The starting design was a 126-residue nanobody that sat with its CDR2 and CDR3 against the strands of a DUF3892 domain-containing protein from Clostridium. All structures and outcomes described here were predicted by computation, and none was tested experimentally.

Target sequence: MQFAFRSSHIIQDTIKNNNNDVIAYKLENGDIIMKEEAVSMASQGLIRGVTIESDSEGNEHLKNIEDPNSMS

Starting nanobody: EVQLLESGGGLVQAGDSLRLSCAASGRTFSIKATGWFRQAPGKEREFVAAILLRNGFTYYADSVKGRFTISRDNAKNTVYLQMNSLKPEDTAIYYCAAILRSPLSMSPNPRGYDYWGQGTQVTVSS

Predicted starting complex, target first:
Amino acid sequence: MQFAFRSSHIIQDTIKNNNNDVIAYKLENGDIIMKEEAVSMASQGLIRGVTIESDSEGNEHLKNIEDPNSMS
Amino acid sequence: EVQLLESGGGLVQAGDSLRLSCAASGRTFSIKATGWFRQAPGKEREFVAAILLRNGFTYYADSVKGRFTISRDNAKNTVYLQMNSLKPEDTAIYYCAAILRSPLSMSPNPRGYDYWGQGTQVTVSS
């Protein structure tokens, strides 16, 4: 019997507009995901090594967890 | 069901320009993204460019950035690939392909595409 789980993804790169705002993410498999979809995927646990952050206006984005020992 | 038909291929000389069209028919409202791929003899099919039809976001392979432009005309259900400064290494069969599943993502992997055109030959002589 074989169990298959959907693998978590890793953010390989970010894609920014001319104002240096992040608009999309490149996944480890090469897929390009718009920021709002990436946040949705992260909320479902489908992206490793990130947290979802909200600014004071409620806009959501991803933040890398670069050093787990420094997170408290 | 979706059908895709490429057109605009041909024989040109290095430095020339050429515009490919990808005309969609059938359930075209279901198409979320369109990509262009190419395949040269003896090589694997490689990603060229893609566009999300909802918001117009574009993404290009490094080998074509600055020379090729993907665009859309949603009213005509057509996506274009403008190819400028063509080189002999651009010689290939060019395929368009469609993603129907997600309006907010695209893939450089051929396996991410649900429907494919039959291809159009582009030959660039030196």
């Amino acid at each position: 019997m074989q169990f298959a789980f959907r693998s978590s993804h890793i953010i390989q790169d970010t894609i920014k507009n001319n104002n240096n705002d992040v608009i999309a993410y490149k996944l480890e498999n090469g897929d390009i995901i718009m920021k709002e979809e990436a946040v949705s995927m992260a909320s479902q646990g489908l992206i490793r090594g990130v947290t979802i952050e909200s600014d004071s206006e409620g806009n959501e984005h991803l933040k890398n967890i670069e050093d787990p020992n420094s997170m408290s | 069901e979706v059908q895709l038909l490429e057109s605009g291929g041909g024989l040109v000389q290095a430095g020339d320009s050429l515009r490919l069209s990808c005309a969609a028919s059938g359930r075209t409202f279901s198409i979320k993204a369109t990509g262009w791929f190419r395949q040269a003899p003896g090589k694997e099919r490689e990603f060229v460019a893609a566009i999300l039809l909802r918001n117009g976001f574009t993404y290009y392979a490094d080998s074509v950035k600055g020379r090729f432009t993907i665009s859309r005309d949603n009213a005509k259900n057509t996506v274009y690939l403008q190819m400028n400064s063509l080189k002999p290494e651009d010689t290939a069969i060019y395929y368009c392909a469609a993603i129907l599943r997600s309006p907010l993502s695209m893939s450089p992997n051929p396996r991410g595409y649900d429907y494919w055109g039959q291809g159009t030959q582009v030959t660039v002589s030196s």

Residues were numbered sequentially along each chain, not by an antibody scheme. In CDR2, Phe57 lay on a hydrophobic patch formed by target Ile15, Ile23, Ala24, Ile32 and Met34. Tyr59 rested against target Ile15 and Ile32, and Leu52 against target Met34. In CDR3, Leu104 and Met106 made backbone-to-backbone hydrogen bonds with target Met34 and Ile32, respectively, and also packed against them. Leu104 further reached the target's helical Glu36 and Glu37. Ser105 touched target Ile33, Ser107 hydrogen-bonded to target Asp31, and Pro108 met target Gly30. Each mutant was made from the running best, initially this design.

The F57G+S102Y mutant ranked far lower than the starting design. Phe57 had covered the hydrophobic patch, whereas binder Ser102 had only grazed target Glu37. The mutant could not be placed reliably on the target, so its contacts were unknown. Loss of the ring was a plausible cause, but this pair did not separate the two replacements.

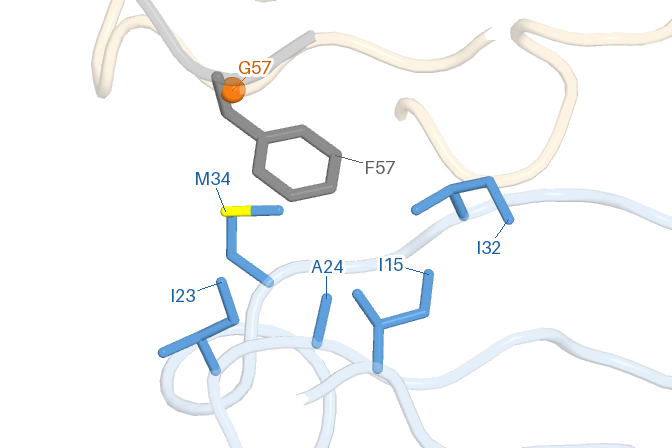
F57G is overlaid on the earlier pose, with the old side chain in gray, the new residue in orange and target Ile15, Ile23, Ala24, Ile32 and Met34 in blue. Throughout, dashed lines are the polar contacts of just the one model drawn; a bond that most other predictions lack is treated as absent in the text.

L52N+P108T was predicted to be tolerated, ranking about level with the running best, which was retained. Asn52 made no steady contact where leucine had touched target Met34. Thr108 formed hydrogen bonds to the backbone of target Gly30, including one from its own backbone. Elsewhere, Ser105 gained hydrogen bonds to the backbone of target Ile32 and Met34, Leu104 exchanged its hold on target Met34 for contact with Asp31, and Phe57 lost target Ile32. These gains and losses may have roughly cancelled.

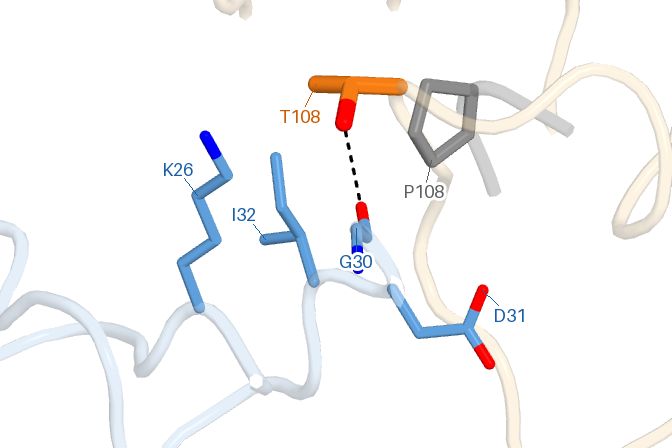
P108T is shown with target Lys26, Gly30, Asp31 and Ile32.

M106K scored far below the running best. Met106 had held target Ile32 through both packing and a backbone hydrogen bond, and no dependable complex emerged with lysine. Because lysine could in principle make the same backbone bond, the likelier problem was a charge next to a nonpolar side chain.

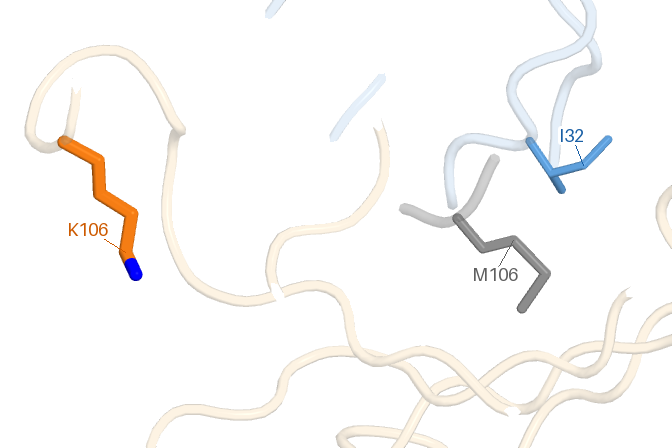
M106K is overlaid on the earlier pose beside target Ile32.

With S107I, the design came out far behind in the prediction. Serine had hydrogen-bonded to target Asp31, while the mutant's position on the target was uncertain. Isoleucine has no hydroxyl and adds branched, nonpolar bulk, which probably suited the neighboring carboxylate poorly.

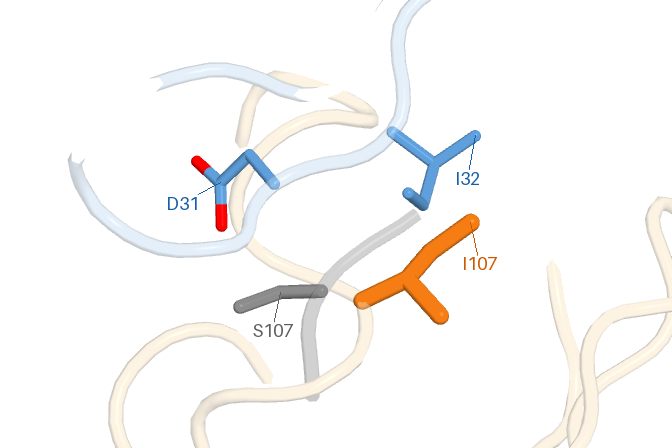
S107I is overlaid on the earlier pose beside target Asp31 and Ile32.

F57Y ranked lower than the running best. Tyrosine preserved the ring that had covered the hydrophobic patch, yet no trustworthy placement was found. Its added hydroxyl may have been hard to accommodate among nonpolar target side chains that offered it no good hydrogen-bonding partner.

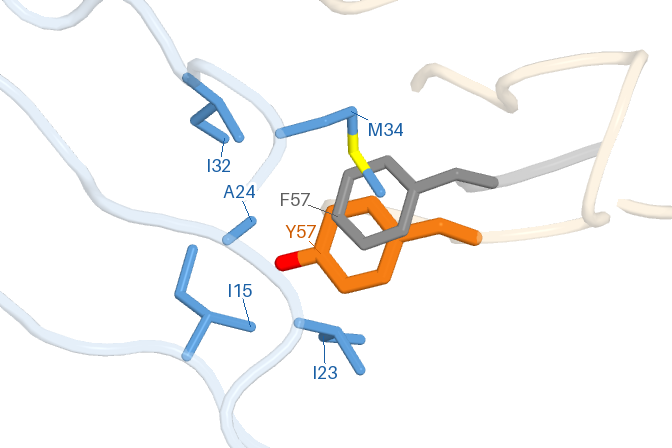
F57Y is shown with target Ile15, Ile23, Ala24, Ile32 and Met34.

F57V was predicted to be severely damaging, and its contacts could not be established. Valine is nonpolar but short, and it probably could not span the surface from target Ile15 to Met34 as the phenyl ring had.

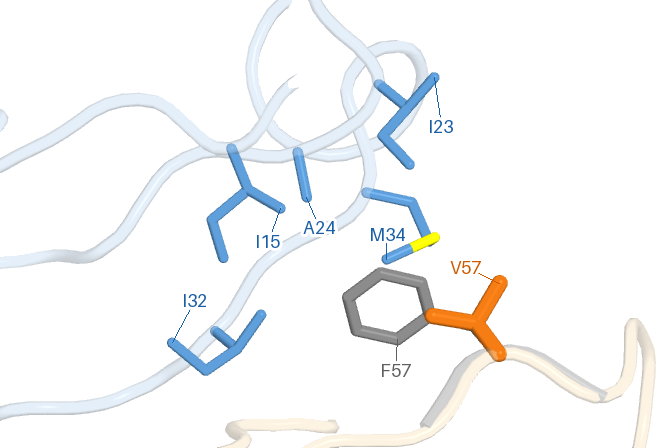
F57V is overlaid on the earlier pose among target Ile15, Ile23, Ala24, Ile32 and Met34.

The double mutant F57A+P108K scored far below the running best and had no well-defined position on the target. It reduced the ring on the hydrophobic patch to a methyl group and put a long, charged side chain where proline had met target Gly30. Either replacement, or both, could have been responsible.

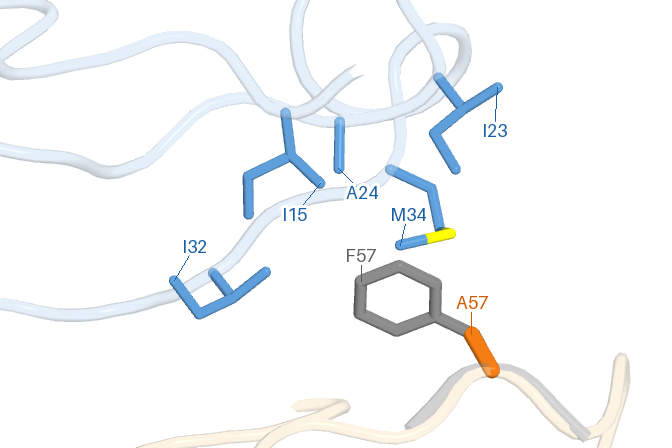
F57A is overlaid on the earlier pose among target Ile15, Ile23, Ala24, Ile32 and Met34.

Y59R left the design far behind in the prediction. The tyrosine had lain against target Ile15 and Ile32, and no reliable contacts could be assigned to arginine. A flexible, charged side chain was presumably a poor substitute for a ring resting on two isoleucines.

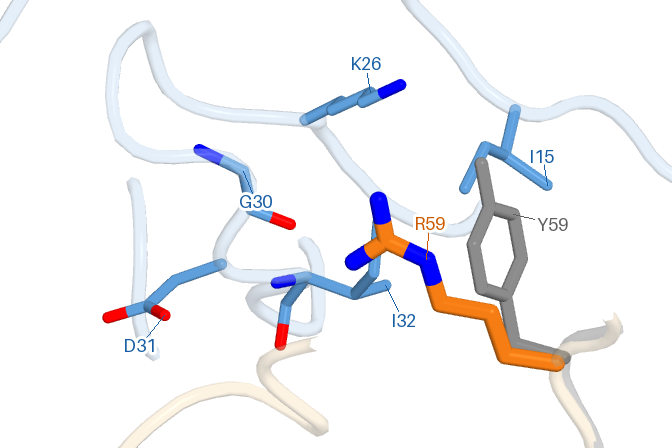
Y59R is overlaid on the earlier pose near target Ile15, Lys26, Gly30, Asp31 and Ile32.

The F57I mutant ranked far lower, with no convincing arrangement of the complex. Isoleucine is strongly hydrophobic, so nonpolar character alone did not seem to satisfy the patch that Phe57 had occupied. The milder loss with tyrosine suggested that a broad, flat shape mattered.

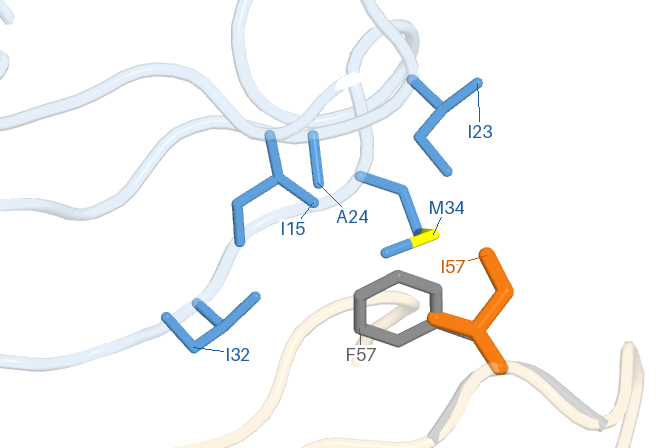
F57I is overlaid on the earlier pose among target Ile15, Ile23, Ala24, Ile32 and Met34.

Together, Y59P+S107G were predicted to be highly damaging, and the mutant's interface was unresolved. The pair removed both the ring next to target Ile15 and Ile32 and the hydroxyl next to target Asp31. Proline might also have distorted the CDR2 backbone and glycine loosened CDR3, but their shares of the loss could not be assigned.

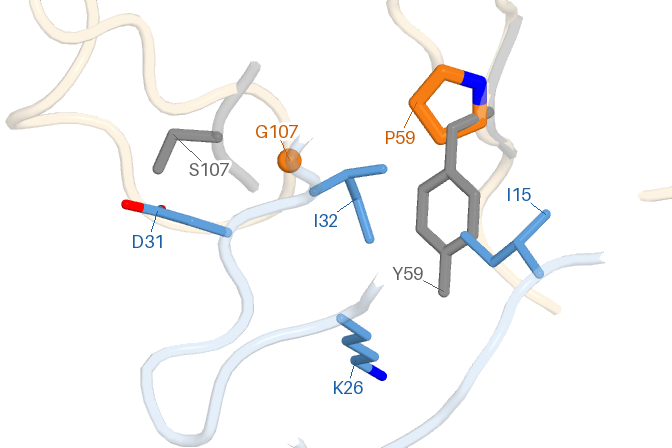
Y59P+S107G is overlaid on the earlier pose near target Ile15, Lys26, Asp31 and Ile32.

L52A scored below the running best. Leucine had leaned on target Met34, and the shortened mutant could not be positioned with confidence. Alanine was probably too small to reach the methionine.

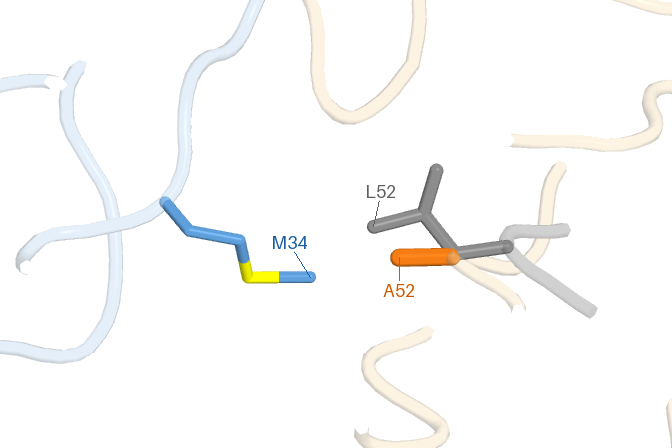
L52A is shown with target Met34.

Y59L also came out behind, with its placement in doubt. Leucine was chemically compatible with target Ile15 and Ile32, which may explain why it cost less than arginine, but it lacked the reach and flat face of the tyrosine that had touched them.

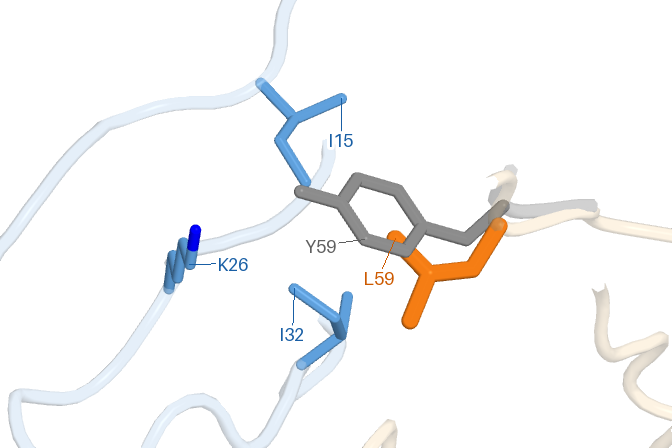
Y59L is overlaid on the earlier pose near target Ile15, Lys26 and Ile32.

On its own, L52N ranked far lower than the running best and yielded no dependable complex. A polar amide was probably a poor partner for target Met34, which leucine had contacted. Since the same replacement had been tolerated alongside P108T, the threonine appeared to have compensated for it, perhaps through its hydrogen bonds to target Gly30.

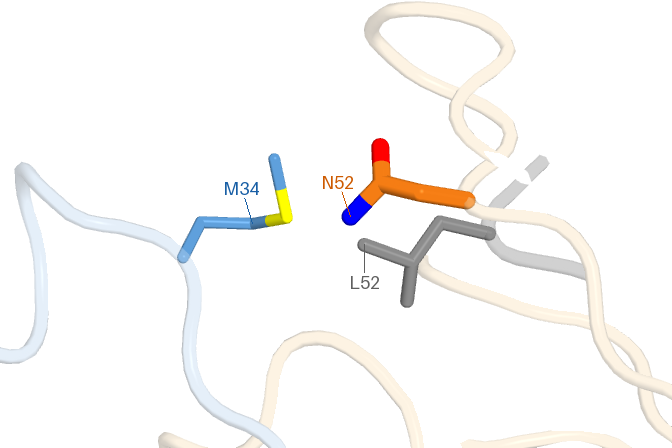
L52N is shown with target Met34.

The single replacement F57G was predicted to be severely damaging. It left no side chain to cover the hydrophobic patch, and the mutant's contacts were indeterminate. Removing the ring was therefore enough to produce a large loss without S102Y.

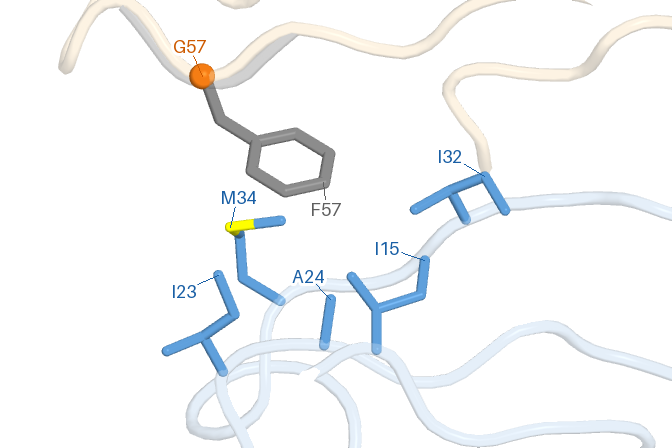
F57G is overlaid on the earlier pose among target Ile15, Ile23, Ala24, Ile32 and Met34.

T34M+I99G scored far above the starting design and became the running best. Neither binder position 34, in CDR1, nor position 99, in CDR3, touched the target consistently before or after replacement, so the contacts did not explain the gain. A longer side chain at one site and the removal of one at the other might have changed how the nanobody supported its loops. Neither replacement was tested alone.

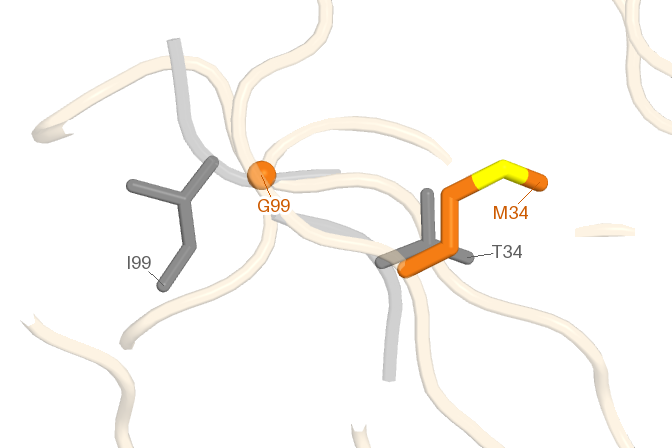
T34M+I99G is shown, with no target residue near enough to be drawn.

Added to this background, S105V was predicted to be advantageous and was carried forward. Serine had touched target Ile33, and valine kept that contact while also reaching target Asp31, although binder Met106 ceased to pack against target Ile32. Valine probably offered Ile33 a better nonpolar partner, and its preference for extended backbones may have suited a segment that ran along a target strand.

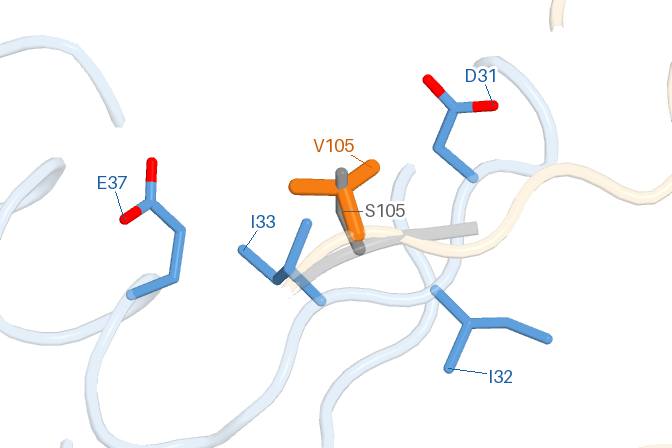
S105V is shown with target Asp31, Ile32, Ile33 and Glu37.

Y59E ranked lower than the new running best and was not kept. Glutamate still touched target Ile32 but lost the tyrosine's contact with target Ile15. A smaller, charged side chain apparently covered this nonpolar surface less well, consistent with the losses seen for arginine and leucine, which also lacked the ring.

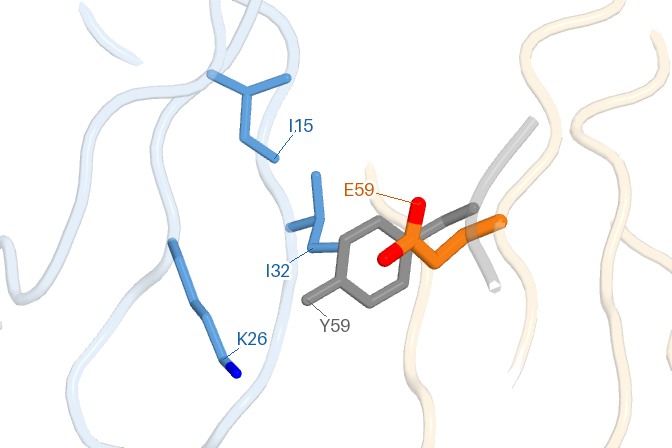
Y59E is shown with target Ile15, Lys26 and Ile32.

P108V came out ahead in the prediction and was retained. Valine preserved the packing against target Gly30 and added a backbone-to-backbone hydrogen bond with it. Ser107 gained a hydrogen bond to the backbone of target Gly30 and packing against target Asp31, while Met106 again packed against target Ile32. Proline has no backbone NH to donate, and both threonine and valine formed the new backbone bond, so supplying that group probably extended the pairing of CDR3 with the target.

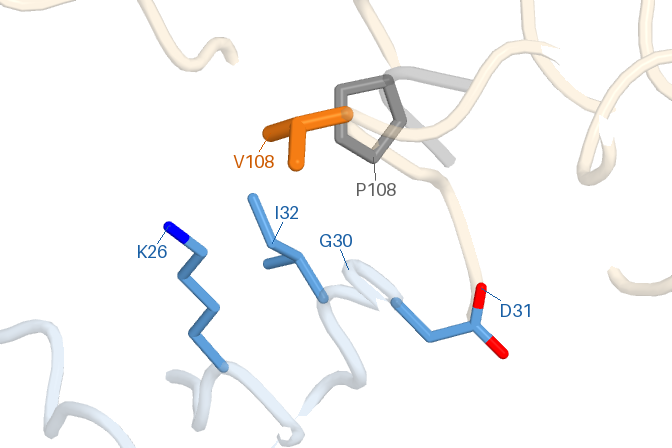
P108V is shown with target Lys26, Gly30, Asp31 and Ile32.

The best design overall was T34M+I99G+S105V+P108V, which ranked far higher than the start and had a confidently predicted interface. It kept the original CDR2 contacts. Two unreplaced CDR3 residues also made contacts not seen at the start: Arg101 formed a salt bridge with target Asp31, and Asn109 hydrogen-bonded to the backbone of target Asn29.

Final nanobody: EVQLLESGGGLVQAGDSLRLSCAASGRTFSIKAMGWFRQAPGKEREFVAAILLRNGFTYYADSVKGRFTISRDNAKNTVYLQMNSLKPEDTAIYYCAAGLRSPLVMSVNPRGYDYWGQGTQVTVSS

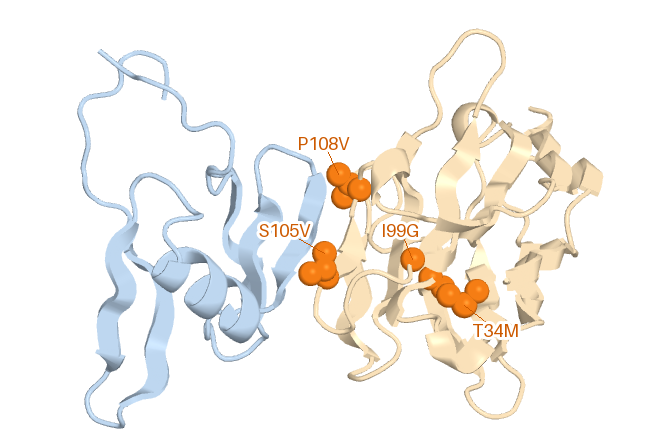
The whole final complex is shown with the target in pale blue, the binder in pale orange and the side chains that differ from the start as orange spheres.

Taken together, the predictions favored a binder that covered the target's hydrophobic patch with CDR2 and paired its CDR3 backbone with target Gly30, Ile32 and Met34. In CDR2, they favored phenylalanine at 57, tyrosine at 59 and leucine at 52. In CDR3, the preferred design kept Leu104, which was never varied, and had a small branched nonpolar residue at 105, methionine at 106, serine at 107 beside target Asp31, and valine, with its free backbone NH, at 108. Binder Met34 and Gly99 were favored as a pair despite making no steady target contact. The changes to avoid, according to the predictions, were removing or hydroxylating the ring at 57, exchanging the ring at 59 for a charged or aliphatic side chain, making 52 small or polar, and introducing lysine at 106 or isoleucine at 107.